User: A loop phenylalanine sits beside an aspartate in the binding site of the HIRAN domain-containing protein from Amphimedon queenslandica. What does this surface want from a helical minibinder?

Target: MAERSQKKERFTLTSVIRGHHVYKRIWTPYMNEKLTATPAEDNPFDKYAVAVMKNEDIVGHIPRKLAKVSWHFIKRGGEIKITVTGKRQKGLGLEVPCEYVFVGSKHMIGKLRNLSLTTIDL

Starting binder: MNIVRLLAGAVFYAAEDGDPDEIIRLLKEVLRDLIRAGASAADIRQMREIIEDYEQYVREMRQ

Predicted complex (target, then binder):
Amino acid sequence: MAERSQKKERFTLTSVIRGHHVYKRIWTPYMNEKLTATPAEDNPFDKYAVAVMKNEDIVGHIPRKLAKVSWHFIKRGGEIKITVTGKRQKGLGLEVPCEYVFVGSKHMIGKLRNLSLTTIDL
Amino acid sequence: MNIVRLLAGAVFYAAEDGDPDEIIRLLKEVLRDLIRAGASAADIRQMREIIEDYEQYVREMRQ
Repeated sequence: MAERSQKKERFTLTSVIRGHHVYKRIWTPYMNEKLTATPAEDNPFDKYAVAVMKNEDIVGHIPRKLAKVSWHFIKRGGEIKITVTGKRQKGLGLEVPCEYVFVGSKHMIGKLRNLSLTTIDL
Repeated sequence: MNIVRLLAGAVFYAAEDGDPDEIIRLLKEVLRDLIRAGASAADIRQMREIIEDYEQYVREMRQ
């Protein structure tokens, strides 16, 4: 139960999934759709890129401003869950509104909260 | 994994803070590189479609 998921805490950011223009033909987002995040091992431009996954398919990326923090969070045993909160919207490319839910230890989440309070450009 | 979507996605990620014209330029460079590397007709067509769809999106956004 909650005690057996064991000292895990959550931190939620309202944001967007980026790069959707590329994936619009293979993914039509819907409200409350659940997605996962995985380091993007194949990205030639940034070792810290974090892909948003629907099953086996890449359907977008975590915004670059959050990528390094998100990448390290996952590598250290954290999890990032994604919930779609709206329809495709305009931006530099198409974007999909979402919530990123960081799930990790009290220590990991505490660090994340402190970073968000002291760094406005996360 | 689809190599065209992988490369196009990487362009959008890398130029996320740029402007639409920079994205278009980079996508066209990827297309040129795919052609030089002997990519399949299907891959070349898919990259052209991504570029054309994005150019149309940018035109509509600027109206």

Model: Every structure and outcome here is a model's prediction, with nothing measured at the bench. Each trial makes substitutions in the incumbent, the best binder so far, and is compared with it.

User: Binder Tyr13, in the first helix, hydrogen-bonds to target Asp46 and lies against Ala49, His61 and Arg64. What does Y13E do?

Model: It is predicted to be harmful, leaving no reliable binding pose. Glutamate probably fills the space poorly and repels target Asp46.

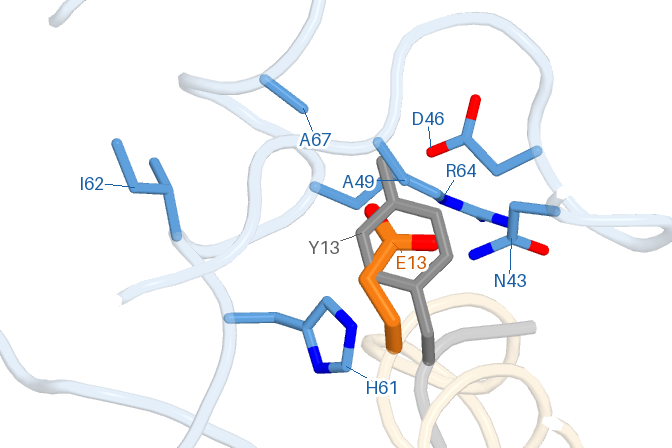
Y13E near target Asp46, His61 and Arg64, with the old side chain gray, the new one orange and target residues blue. Here and below, any dashes link polar atoms that lie close in one sampled model; the text counts only contacts that most of the models share.

User: What about L6F with E16L? Leu6, in the first helix, touches target Asp42. Glu16, in the following loop, forms a salt bridge with target Arg18 and a hydrogen bond to the Arg64 backbone.

Model: The pair outperforms the start in silico and becomes the incumbent. Phe6 reaches target Pro44 as well as Asp42, while Leu16 rests against target Arg18 and Leu92. Added nonpolar contact may outweigh the lost polar bonds, but neither substitution can be credited alone.

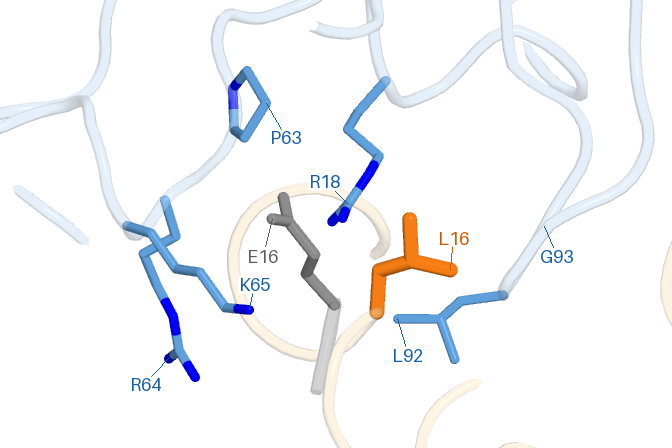
E16L near target Arg18, Arg64 and Leu92.

User: And if F6A and L16E replace those two residues, with the contacts just described?

Model: Predicted binding is weaker, so Phe6 and Leu16 stay. Glu16 recovers its polar bonds, but Ala6 makes no lasting contact, which suggests that position 6 needs bulk.

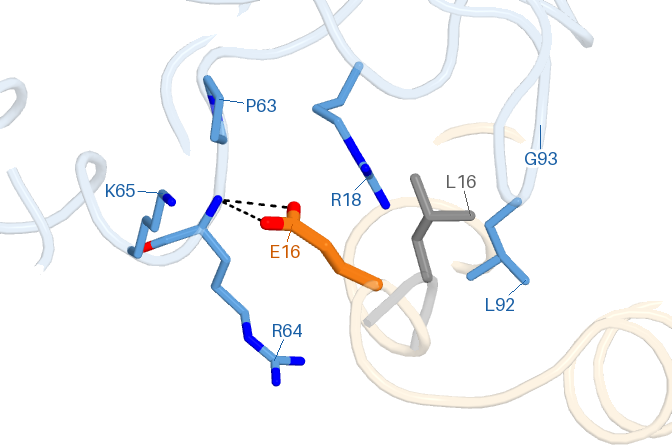
L16E near target Arg18, Pro63 and Arg64.

User: Binder Ala15 ends the first helix and has no stable target contact. How does A15L fare?

Model: It is predicted to be helpful and is kept. Leu15 also stays off the target, but binder Leu26 now meets target Phe45, and binder Ile50 meets target Val22. The effect may be indirect, through how the helices settle together.

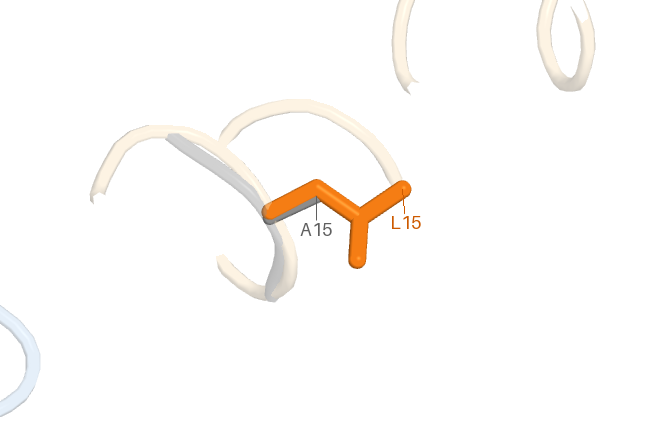
A15L, with no target residue close enough to draw.

User: Next, L16D with R25E? Leu16 touches target Arg18 and Leu92, while binder Arg25, in the second helix, has no regular target partner.

Model: Together they are predicted to be harmless but bring no gain, so the incumbent stands. Asp16 forms a salt bridge with target Arg18 and hydrogen bonds to Arg18, His61 and the Arg64 backbone. These contacts don't explain the tie.

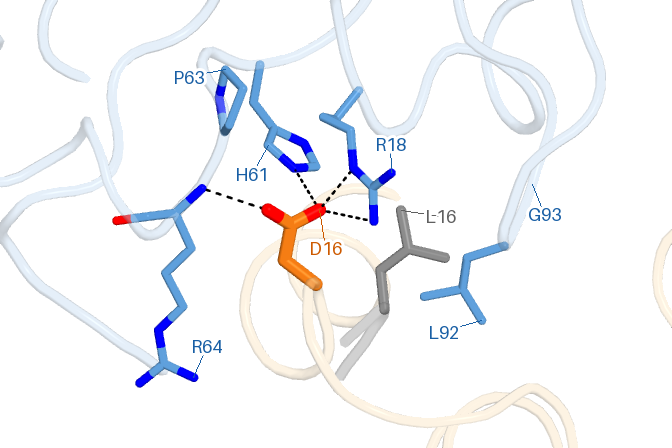
L16D near target Arg18, His61 and Arg64.

User: What about Y13F with Y57Q? Tyr13 hydrogen-bonds to target Asp46. Tyr57, in the third helix, lies against target His21, Lys90 and Leu94 and bonds to the Gly91 and Gly93 backbones.

Model: Predicted binding is far weaker, with no dependable pose. Phenylalanine lacks the hydroxyl and glutamine lacks the ring; either loss, or both, could be responsible.

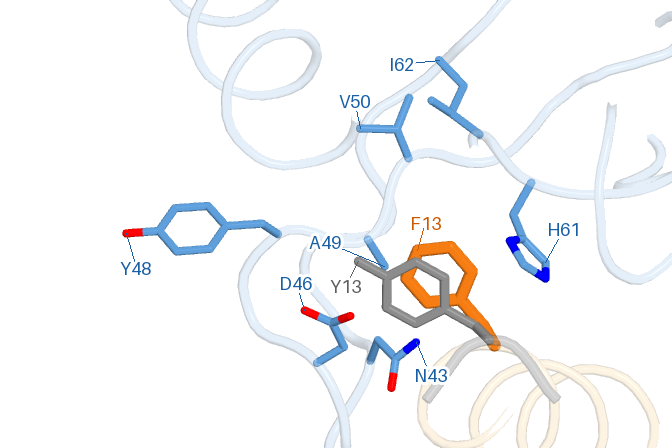
Y13F near target Asp46, Ala49 and His61.

User: Binder Phe12, in the first helix, sits against target His21 and Val22. What happens with F12M?

Model: It underperforms badly in silico, and the binder cannot be placed with confidence. Flexible methionine is nonpolar too, but probably cannot stand in for a flat, rigid ring.

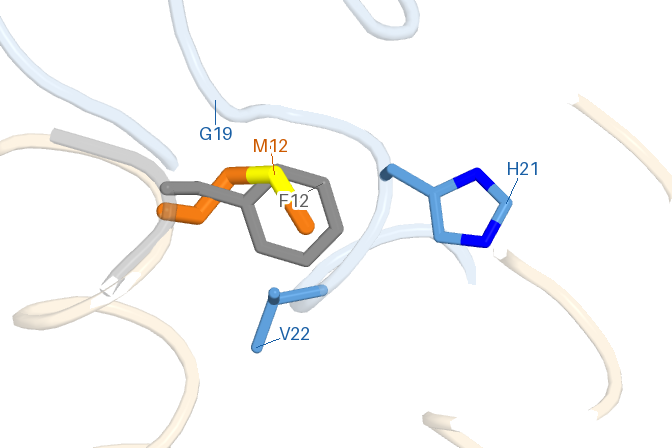
F12M near target Gly19, His21 and Val22.

User: And F12M with A14G? Nearby Ala14 touches target Phe45, and its backbone hydrogen-bonds to target Arg64.

Model: This is predicted to be very harmful, again without a trustworthy pose. Glycine may loosen the helix, though F12M alone already does severe damage.

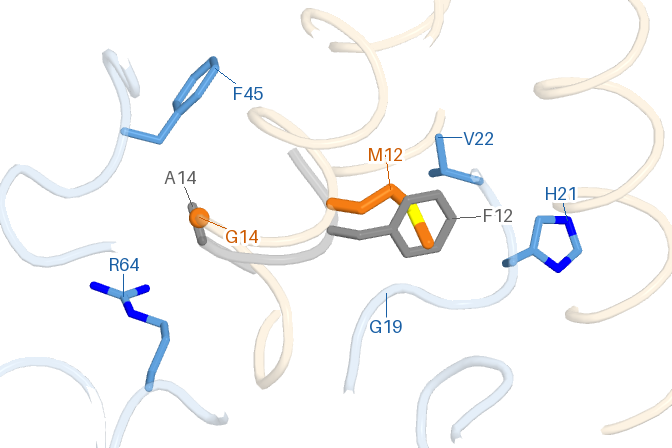
F12M and A14G near target His21, Val22, Phe45 and Arg64.

User: F12T and Y57A replace two binder rings that both touch target His21. What follows?

Model: Much weaker predicted binding, and no convincing placement. The small side chains probably leave His21 and its surroundings uncovered, though their separate effects are unknown.

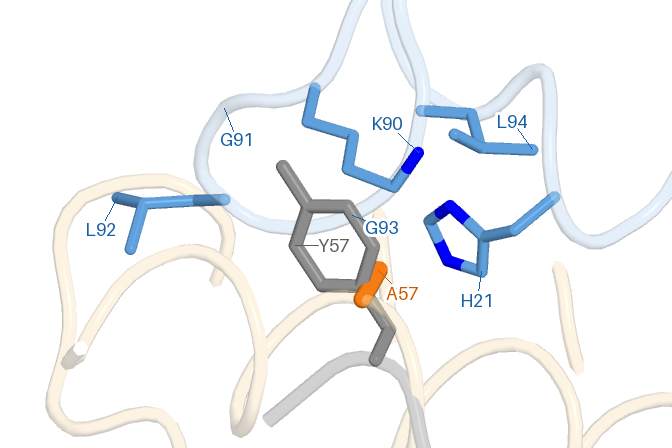
Y57A near target His21 and the loop from Lys90 to Leu94.

User: What does L16D do alone, replacing the leucine against target Arg18 and Leu92?

Model: Predicted binding is stronger, and Asp16 joins the incumbent. It again pairs with target Arg18 and bonds to His61 and the Arg64 backbone, so a short acid seems to suit this basic patch. The earlier tie suggests that R25E cancels the benefit.

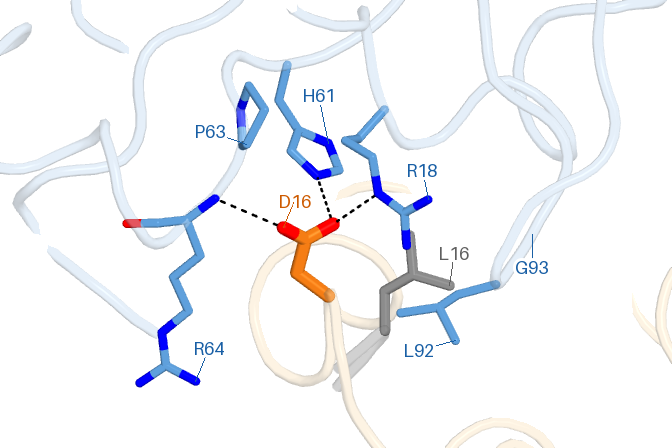
L16D beside target Arg18, His61, Arg64 and Leu92.

User: With Asp16 in place, binder Phe12 still contacts target His21 and Val22. How does F12M do here?

Model: It underperforms by a wide margin in silico. Met12 keeps target Val22 but loses His21, pointing to the value of contact between the two rings.

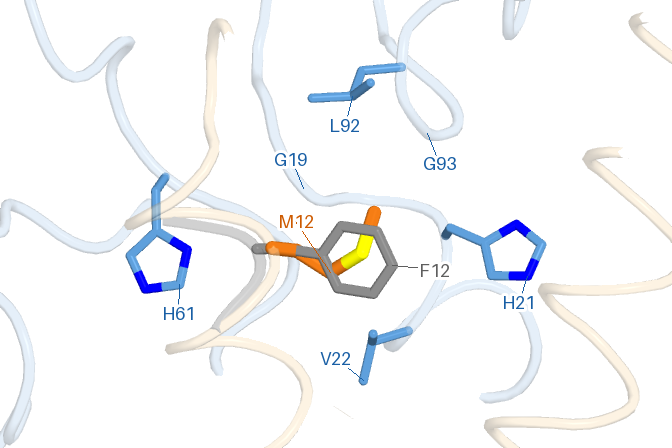
F12M near target His21, Val22 and Leu92.

User: Suppose F12M comes with M1P, at the binder's first residue, which has no persistent target contact in the incumbent?

Model: The combination is predicted to be strongly harmful. Pro1 gains no contact, and Met12 reaches only target Val22, so the missing ring is again the likely cause.

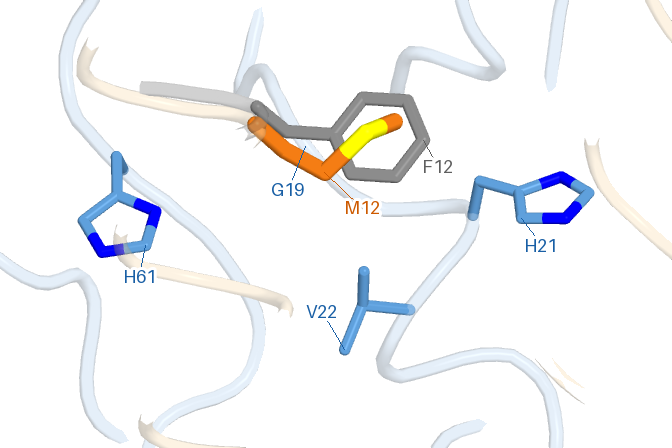
F12M near target Gly19, His21, Val22 and His61.

User: And F12M with L27F? Binder Leu27, in the second helix, has no consistent contact with the target.

Model: Predicted binding is far weaker. Phe27 only grazes target Val22, and Met12 touches target Gly19 and Val22. Binder positions 12 and 57 both lose target His21, which probably contributes.

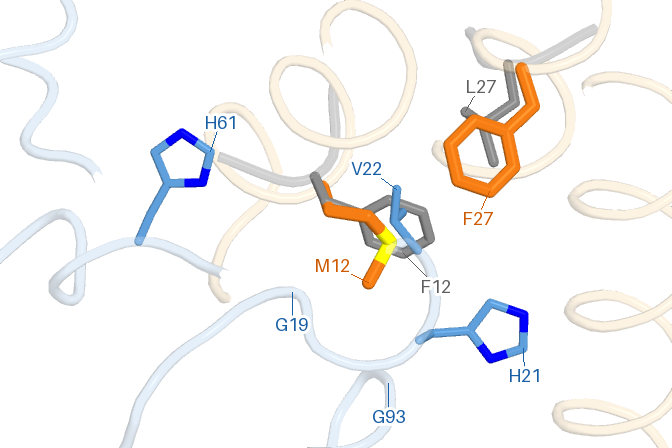
F12M and L27F near target Gly19, His21 and Val22.

User: What if that same leucine is the only change, as L27F?

Model: It underperforms in silico, so the incumbent stays. Phe27 brushes target Val22 and other contacts appear, but binder Asp53 loses its salt bridge to target Arg25, and binder Tyr57 and Met61 leave target Lys90. Those losses may outweigh the gains.

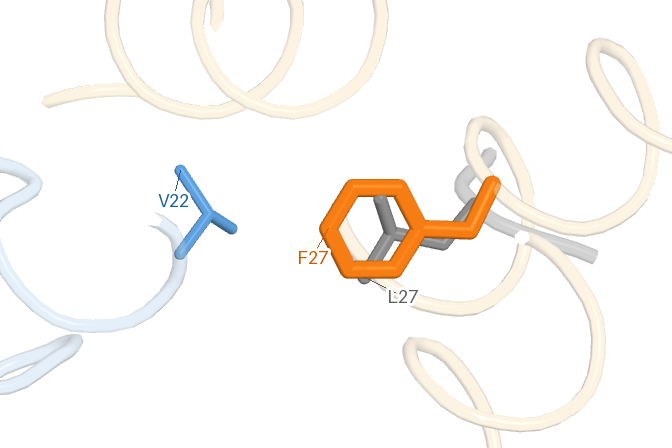
L27F near target Val22.

User: How about A14T, where the binder's alanine meets target Phe45 and Arg64?

Model: That is predicted to be harmful. Thr14 keeps target Phe45 but loses the backbone hydrogen bond to Arg64. Its branched side chain may crowd the spot or strain the helix.

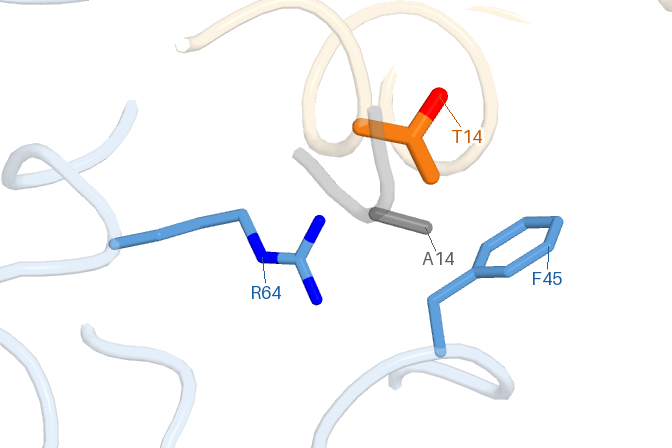
A14T near target Phe45 and Arg64.

User: What about D19T with L27F? Neither binder Asp19, in the loop after the first helix, nor Leu27 holds a target contact.

Model: The pair outperforms the incumbent in silico and is kept. Thr19 just skims target Leu92, as Phe27 does Val22. Binder Phe12 adds target Gly19 and Leu92, and binder Phe6 trades target Pro44 for Ile58. Since L27F alone is unfavorable, D19T appears to make the difference, perhaps by repositioning the loop. Whether it needs Phe27 is untested.

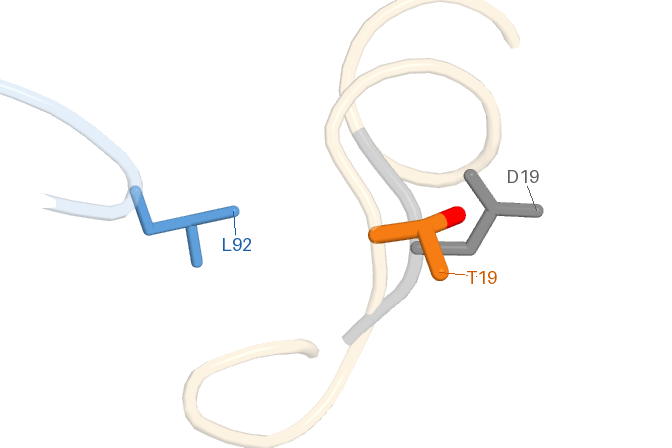
D19T near target Leu92.

User: Which design comes out best overall?

Model: The one carrying L6F, A15L, E16D, D19T and L27F. Its predicted binding is far stronger than the start's, with a confidently modelled interface.

Final binder: MNIVRFLAGAVFYALDDGTPDEIIRLFKEVLRDLIRAGASAADIRQMREIIEDYEQYVREMRQ

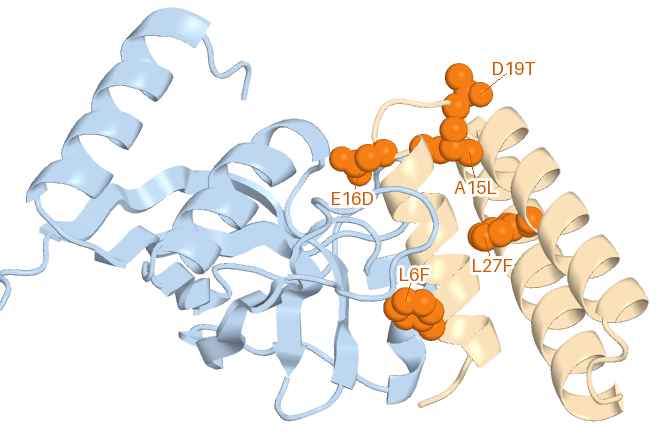
The final complex, with the target pale blue, the binder pale orange and side chains that differ from the start as orange spheres.

User: So what does this target want from a binder?

Model: The predictions favor aromatic anchors on the first helix: Phe12 against target His21 and Val22, and Tyr13 bonding to target Asp46. They also favor Asp16 facing target Arg18 and His61, and small Ala14 beside target Phe45. Binder Phe6 near target Asp42 and Tyr57 along the target's Lys90 to Leu94 loop look useful, though neither is changed alone. Leu15, and Thr19 with Phe27, seem to help indirectly.

The predictions disfavor losing the ring at binder position 12, glutamate at 13, threonine at 14, Y13F combined with Y57Q, and L27F without D19T.